The target is an NADPH-dependent FMN reductase-like domain-containing protein from an unclassified member of the Elusimicrobiota. The site considered here spans two helices, which carry both aliphatic and charged side chains, and an adjoining loop rich in serine and threonine.

Target sequence: MREKEIIVVGISAGATSKSRSELLLNSLLDEFSQVNCKIKKIAIRDLKISFCDGFRGCEKTGTCKWKDDMQLIERKIIEADVVVVSSPIYFTSIPANLKAIIDRCQVYWARKNILKNFNLEPKKGLFISIAGRNPDFNHAETIIRAFFSVFNIKLAGKYYLPNTDTINENIFLESIKEVKNLIKEVLK

Starting minibinder, 65 residues: QDDDDDDYTPEELRKIFEIVKDNRYGLKSLADIVKERIKNTKDPDDIKAYKEILKEIEARLAKFQ

Predicted complex (target, then binder):
């Protein structure tokens, strides 16, 4: 086959192992695995991430003062060809744990835009999100696009499932299958 | 519980299993869900049903080695 595997990183913002958004992510990752992509996973709930303190010393140094699991996230995203984020909606937006990671990306934004020493090859991104009600998913999507932009990731596809507080079980079961179609947005 | 979580019944987990039964990452996720249900369910009939599902999940996961 090819000498270089396509690397797919899945990032789950689900708060618990019972996460529906994580189950959707895993269904899509299985589809990538079936076409011989290498799969890497990050569950944010398992990480120790300090909040950005807003000092902005990273704009001069290109490094963050915090030494924590942000280094793992950085390495996995840089290595990836495809990045998939799956997240519930909390209060119109992404959950705080995911936002904390995104705030910590100030160092990468500074490397790219101020220090000009952070030039990644183009990557493709996918965003999966679930909401109990019917929010405007654009709020979360805007944040995800900003996050992706820092790493030269273009949002190529998205899957949103609203009304999960009240939907029929069969609709969720169908969504587990339907989310697999996102693979077509990044592997053609 | 929040919008992203659910307290799955054994019947619901069986339906999800039939969708993901040939898929490594779906099976791993489902195994974690079933283990949580066993810890947090008091009904002995439900515990037995969850344990039967978990055994089948683990048997299929072993094939990916």
């Amino acid at each position: 086959m090819r000498e270089k595997e396509i690397i797919v990183v899945g990032i789950s913002a689900g708060a618990t192992s019972k996460s529906r958004s994580e189950l959707l992510l895993n269904s899509l990752l299985d589809e990538f695995s079936q076409v011989n992509c290498k799969i890497k996973k990050i569950a944010i709930r398992d990480l120790k991430i300090s909040f950005c303190d807003g000092f902005r010393g990273c704009e001069k140094t290109g490094t963050c003062k915090w030494k924590d699991d942000m280094q793992l996230i950085e390495r996995k995203i840089i290595e990836a060809d495809v990045v998939v984020v799956s997240s519930p909606i909390y209060f119109t937006s992404i959950p705080a744990n995911l936002k904390a990671i995104i705030d910590r990306c100030q160092v990468y934004w500074a490397r790219k835009n101020i220090l000009k020493n952070f030039n990644l090859e183009p990557k493709k991104g996918l965003f999966i999100s679930i909401a109990g009600r019917n929010p405007d998913f654009n709020h979360a999507e805007t944040i995800i696009r900003a996050f992706f932009s820092v790493f030269n990731i273009k949002l190529a596809g998205k899957y949103y499932l609203p009304n999960t507080d009240t939907i029929n079980e069969n609709i969720f079961l169908e969504s587990i299958k339907e989310v697999k179609n996102l693979i077509k947005e990044v592997l053609k | 519980q929040d919008d992203d979580d659910d307290d799955y019944t054994p019947e619901e987990l069986r339906k999800i299993f039939e969708i993901v039964k040939d898929n490594r990452y779906g099976l791993k996720s489902l195994a974690d869900i079933v283990k949580e249900r066993i810890k947090n369910t008091k009904d002995p009939d439900d515990i037995k049903a969850y344990k039967e599902i978990l055994k089948e999940i683990e048997a299929r996961l072993a094939k990916f080695q």

All structures and binding effects described here come from computation, not measurement. Each step is compared with the reference, the best design up to that point.

The first step changes Asp4 to Leu in the binder's acidic N-terminal loop. The starting design has no reliably modelled position on the target, so none of its residues can be assigned contacts. The variant is likely a poorer binder than the reference. It trades a carboxylate for a hydrocarbon, but no contacts are available to explain the result.

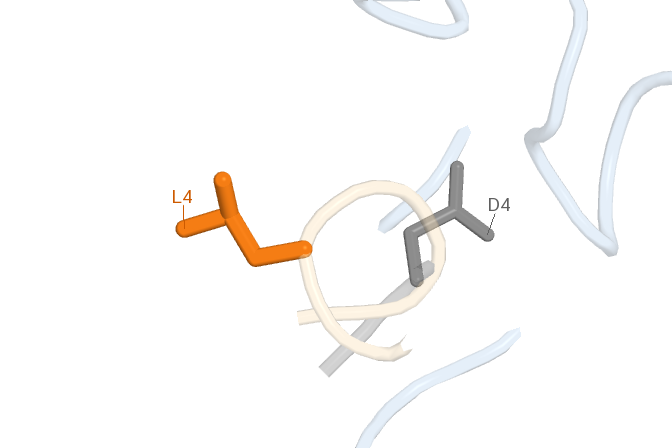
Asp4 to Leu, with the old binder laid onto the new pose, the old side chain gray and the new one orange; target residues, otherwise blue, are too distant to be drawn. Here and below, any dashes link polar atoms that lie close in one sampled model; the text goes by what most predictions agree on, which may be fewer bonds.

The second step pairs Glu12 to Gln, in the binder's first helix, with Asp22 to Gly, in the loop that follows. Predicted binding is worse than that of the reference. Two negative charges go and glycine loosens the backbone, but these effects cannot be separated here.

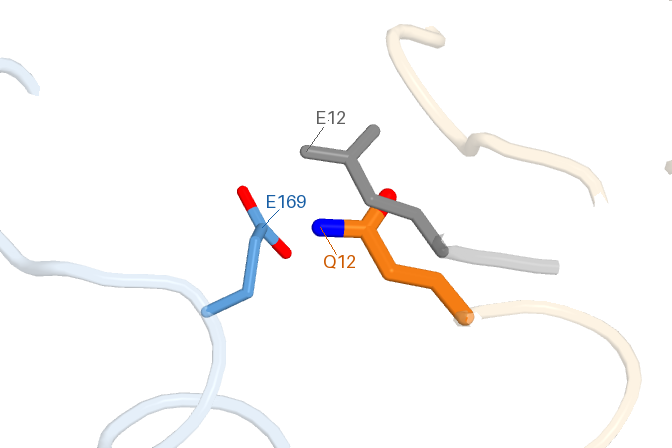
Glu12 to Gln, with target Glu169.

Changing Gly26 to Leu, in the binder's second helix, likely disfavors complex formation. Leucine generally suits a helix better than glycine does, so lack of room for the side chain is one possible cause, though no dependable structure supports it.

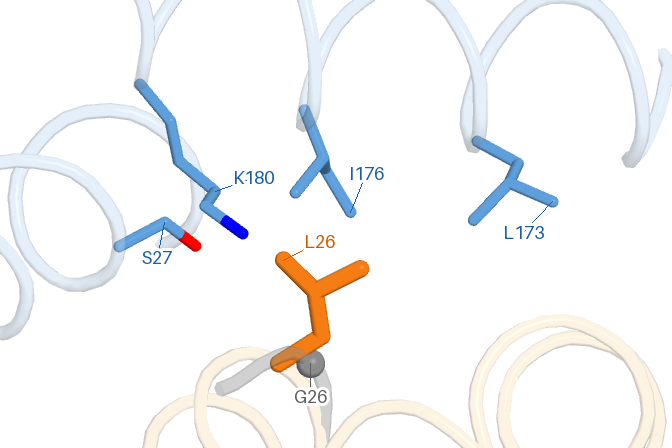
Gly26 to Leu, the old binder laid onto the new pose, with target Ser27, Leu173, Ile176 and Lys180.

Glu12 to Arg and Ser29 to Val alter the binder's first and second helices, respectively. For this variant, we would expect weaker binding than the reference's. Either the charge reversal or the replacement of a small hydroxyl by a branched, nonpolar group could be responsible.

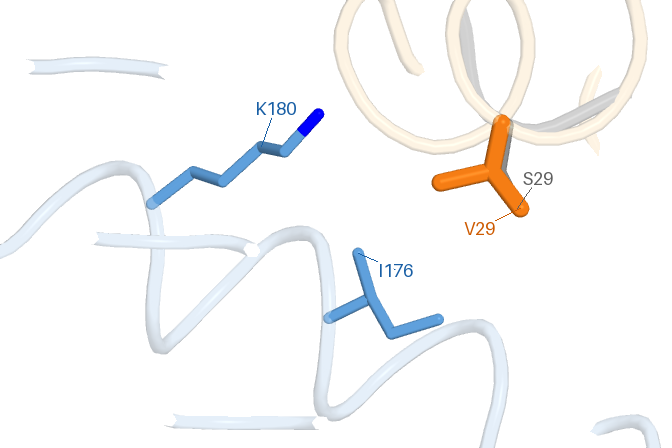
Ser29 to Val, the old binder laid onto the new pose, with target Ile176 and Lys180.

If Glu12 to Gln is introduced into the binder alone, the prediction is impaired binding. The amide keeps the side chain's size and removes its charge; why that should matter in this background is unresolved.

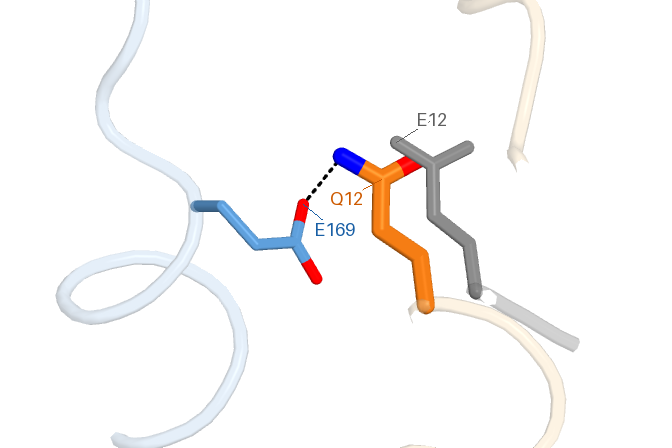
Glu12 to Gln as a single substitution, beside target Glu169.

The next step combines Glu12 to Asp with Ile19 to Met, both in the binder's first helix. The result is likely a poorer binder than the reference. One substitution shortens an acid and the other makes a hydrophobic side chain more flexible, and neither can be singled out.

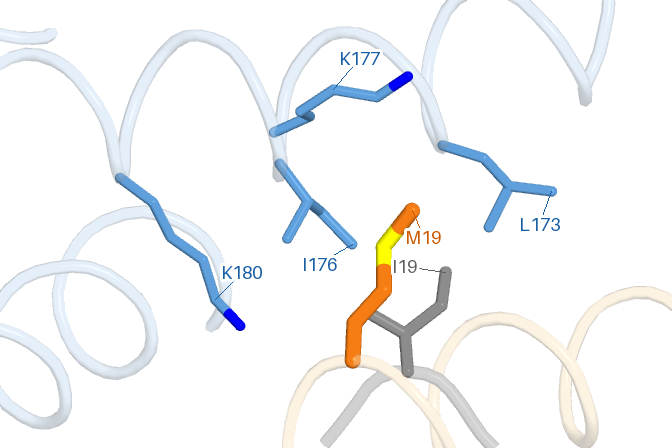
Ile19 to Met, with target Leu173, Ile176, Lys177 and Lys180.

Ile33 to His puts a polar ring in place of an aliphatic group on the binder's second helix. Binding is computed to be worse than that of the reference. The position may prefer the shape and nonpolar character of isoleucine, although this inference rests on chemistry alone.

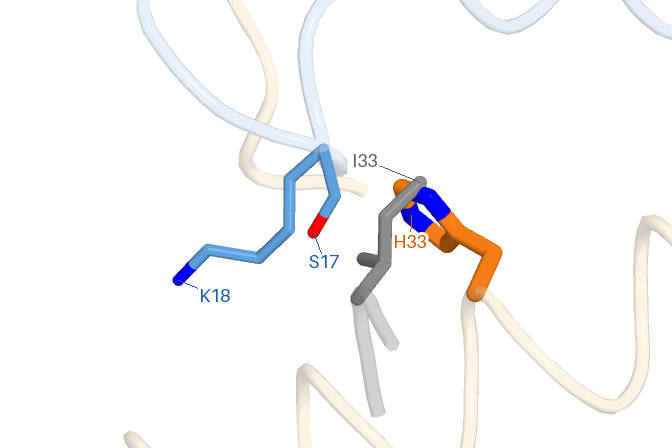
Ile33 to His, with target Ser17 and Lys18.

Asn23 to Asp, in the loop between the binder's first two helices, likely disfavors complex formation. Shape hardly changes, which suggests that a charge on so short a side chain is unwelcome here. The starting design remains the reference.

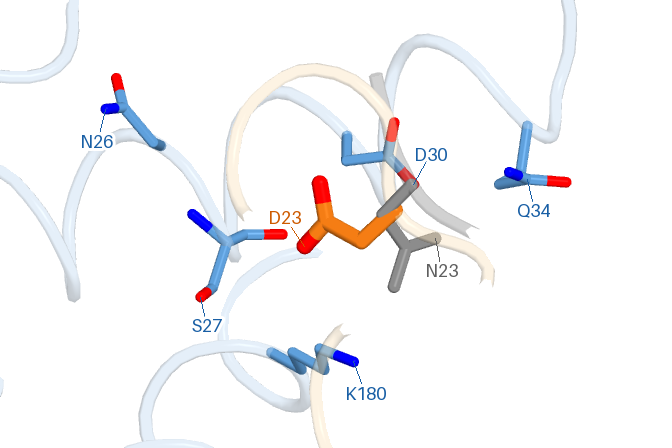
Asn23 to Asp, with target Asn26, Ser27, Asp30, Gln34 and Lys180.

Asp6 to Met interrupts the run of aspartates in the binder's N-terminal loop. We would expect this variant to bind more strongly than the reference, and it is carried forward. The complex now has a well-defined model, in which Met6 lies against target Arg20. A flexible thioether can follow the aliphatic stem of an arginine, and may help a repetitive acidic segment settle into one register.

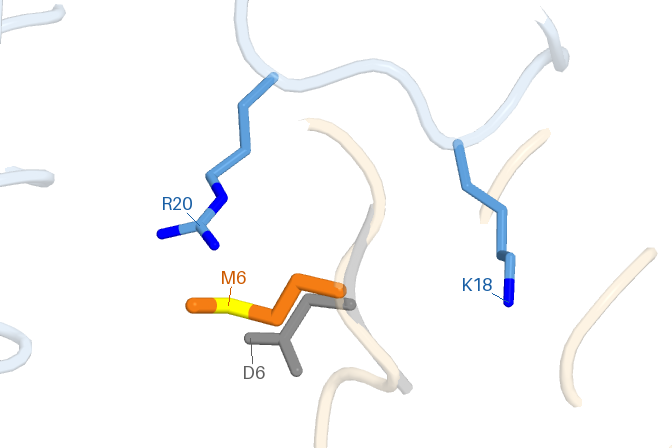
Asp6 to Met, with target Lys18 and Arg20.

Asp4 to Asn and Tyr25 to Thr are made together on this new reference. Binder Asp4 hydrogen-bonds to target Ser19 and Ser21 and to the backbone of Arg20 and Ser21, while resting against Pro88 and Ile130. Binder Tyr25, in the second helix, covers target Asn26, Leu29, Asp30, Ile39 and Lys41, and its backbone bonds to Asp30. The predicted verdict is severe impairment, and the binder can no longer be placed reliably. A nest of hydroxyls and backbone amides suits a carboxylate better than a neutral amide, and threonine cannot span the surface that an aromatic ring does. Either loss, or both, could explain the result.

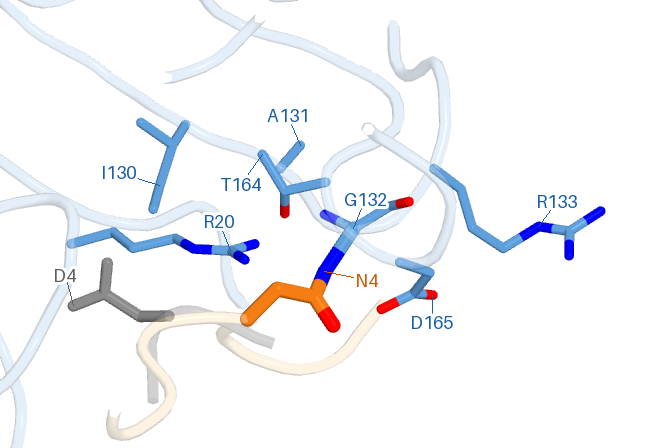
Asp4 to Asn, with target residues including Arg20, Ile130, Ala131 and Gly132.

Tyr8 to Leu changes a binder loop residue that only grazes target Lys18, Arg20 and Phe172. The variant is likely on par with the reference and is not retained. Leu8 finds no lasting partner. Elsewhere, binder Ile16 gains contact with target Phe172 while binder Asp5 loses its hydrogen bond to target Thr16, among other shifts that may cancel out.

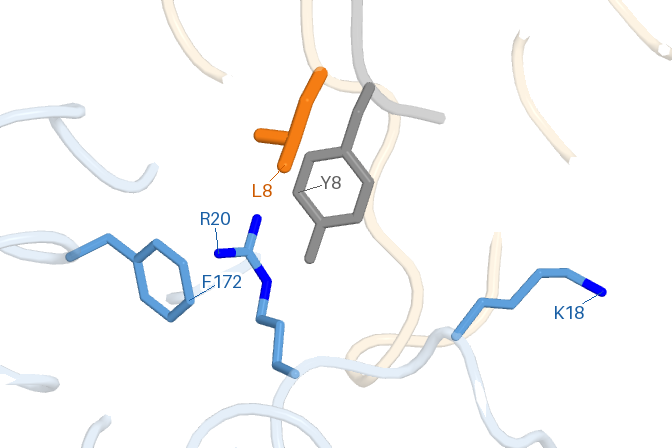
Tyr8 to Leu, with target Lys18, Arg20 and Phe172.

Glu12 to Gln is now tested in the Met6 background, where binder Glu12 touches target Glu169 and brings two negative charges together. Predicted binding is on par with that of the reference, so glutamate stays. Gln12 only brushes Glu169, and relief of repulsion may be offset by looser packing. The same substitution was unfavorable in the starting design, a reminder that an outcome depends on the surrounding sequence.

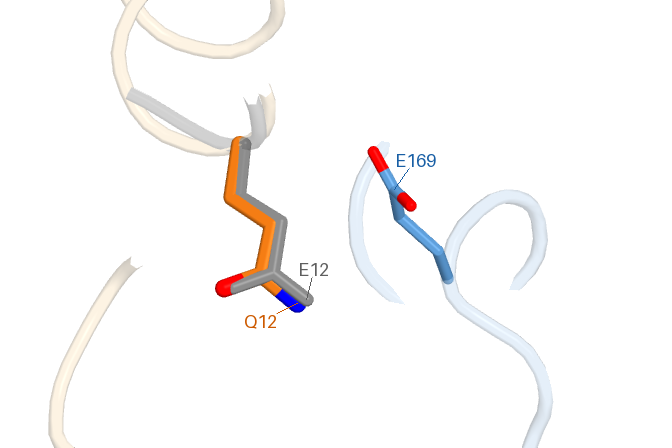
Glu12 to Gln in the Met6 background, with target Glu169.

Tyr8 to Ala is next combined with Ile33 to Leu. Both binder residues meet the target only lightly, Tyr8 at Lys18, Arg20 and Phe172, and Ile33 at Ser17 and Lys18. The pair is predicted to strongly disfavor complex formation, and the binder loses its defined position. Such slight contacts do not explain so large an effect. Since leucine is tolerated at position 8, either alanine is too small to support the loop, or position 33 depends on the branching of isoleucine, or both contribute.

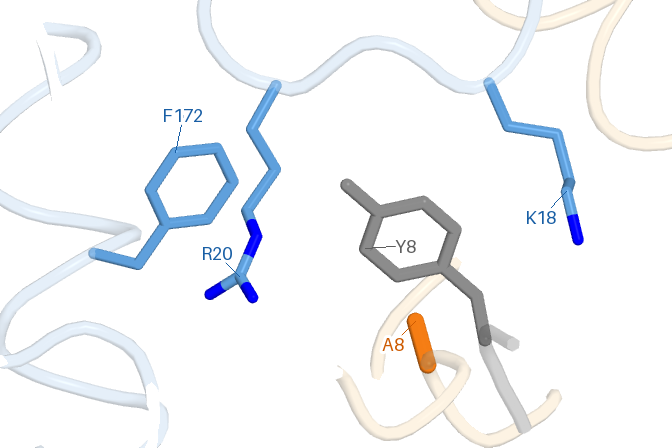
Tyr8 to Ala, the variant laid onto the earlier design's pose, with target Lys18, Arg20 and Phe172.

The following step joins Asp5 to Glu with Ile19 to Val. Binder Asp5 hydrogen-bonds to target Thr16 and lies against Lys18; binder Ile19 sits on target Leu173, Ile176 and Lys177. For this variant, we would expect weaker binding than the reference's. Glu5 gives up Thr16 for a salt bridge to target Lys18 and a backbone hydrogen bond to Arg20, while binder Asp7 loses its own bridge to Lys18. The shorter Val19 no longer reaches Lys177. The new ion pair thus seems merely to replace an old one as helix packing thins, though the cost cannot be apportioned.

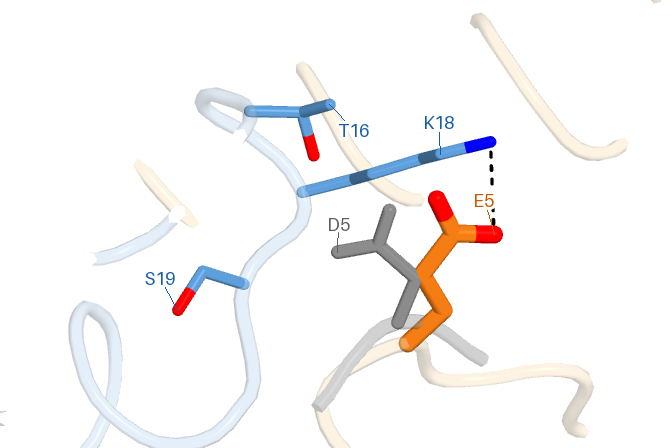
Asp5 to Glu, with target Thr16, Lys18 and Ser19.

Ser29 to Gln alters a residue of the binder's second helix that makes only glancing contact with target Ser17, Leu23 and Asn26. The predicted verdict for binding is a large improvement, and the variant becomes the reference. Gln29 hydrogen-bonds to the backbone of target Ser17, Ser19 and Leu23 and to the side chain of Asn26, and lies along Glu22 and Leu23. Binder Asp5 also gains a bond to the backbone of target Ser19. Glutamine appears to span a gap that serine cannot, with an amide that both donates and accepts hydrogen bonds. The valine tried earlier offers neither the reach nor the polarity.

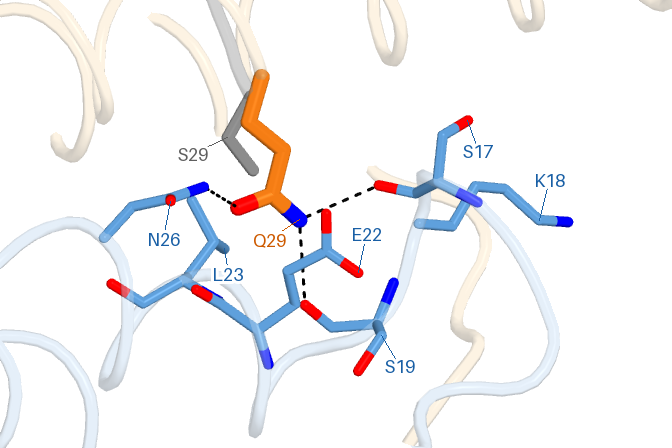
Ser29 to Gln, with target Ser17, Lys18, Ser19, Glu22, Leu23 and Asn26.

Asp7 to Ser changes the binder loop residue that forms a salt bridge with target Lys18. The variant is likely a poorer binder than the reference. Ser7 keeps no persistent contact with the target; in addition, binder Asp2 lifts off target Tyr90, and binder Asp3 loses its packing against target Thr164 and Asp165. The ion pair probably helps to hold the wider N-terminal segment in place.

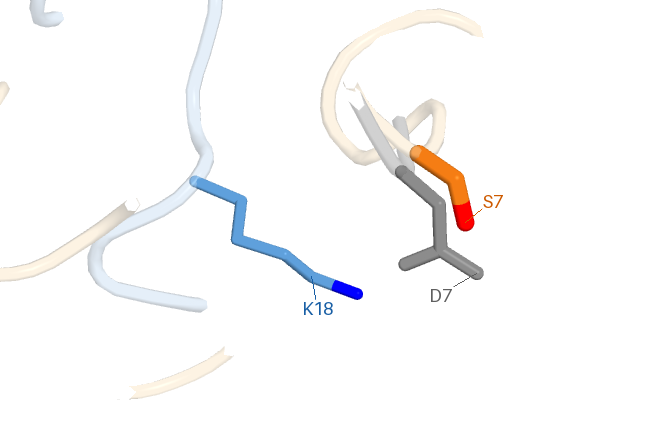
Asp7 to Ser, with target Lys18.

Asp3 to Asn and Asn23 to Glu alter two binder loops at once. Binder Asp3 hydrogen-bonds to target Thr164 and the backbone of Asp165, close to the latter's negative charge. Binder Asn23 rests on target Asp30 and hydrogen-bonds to Gln34. Predicted binding is better than that of the reference, and both substitutions are kept. Asn3 moves onto target Ala131 and Gly132, with its backbone bonded to Arg20. Glu23 forms a salt bridge with target Lys180, though it stays near the like-charged Asp30. Relief of repulsion at position 3 may help, as may an ion pair that the shorter Asp23 perhaps could not form, but neither substitution is tested alone.

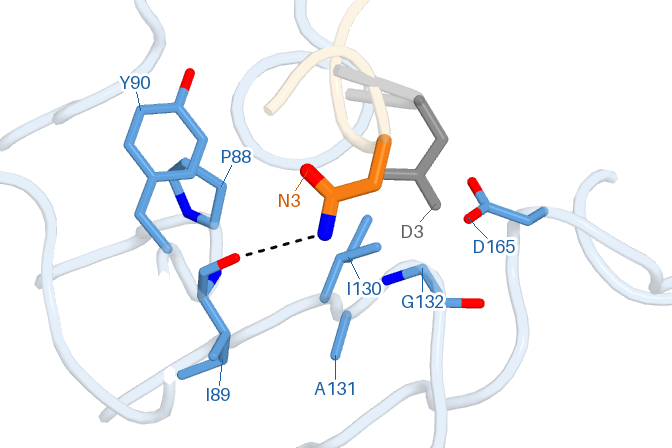
Asp3 to Asn, with target residues including Tyr90, Ala131, Gly132 and Asp165.

The best design overall carries Asp3 to Asn, Asp6 to Met, Asn23 to Glu and Ser29 to Gln. It is predicted to bind far better than the starting design, and its interface is modelled with confidence.

Final minibinder: QDNDDMDYTPEELRKIFEIVKDERYGLKQLADIVKERIKNTKDPDDIKAYKEILKEIEARLAKFQ

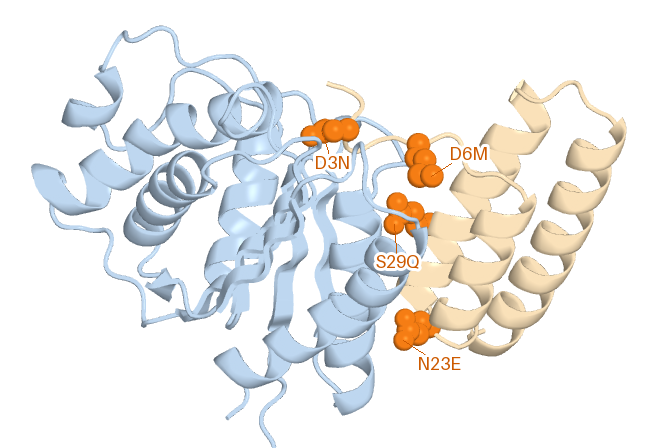
The final complex, with the target pale blue, the binder pale orange and the side chains that differ from the start as orange spheres.

The predictions favor a binder that holds the target's Thr16 to Ser21 stretch with both a loop and a helix. In the binder's loop, the best design places a carboxylate at position 4 among serines and backbone groups, a short acid at 5 against Thr16, a flexible nonpolar side chain at 6 along Arg20, and an acid at 7 for Lys18. In the second helix, a long neutral amide at 29 reaches the target backbone. Single substitutions support the choices at 6, 7 and 29 most directly.

Against the target's helices, the models favor an aromatic ring at binder position 25, isoleucine at 19 on Leu173 and Ile176, and a long acid at 23 for Lys180, the last together with a neutral residue at 3. These preferences rest on paired substitutions and are less certain. The predictions argue against removing the charge at 4 or 7, shrinking Tyr25, or combining alanine at 8 with leucine at 33. On the evidence of the starting background, they also disfavor a bulky residue at 26, aspartate at 23 and histidine at 33.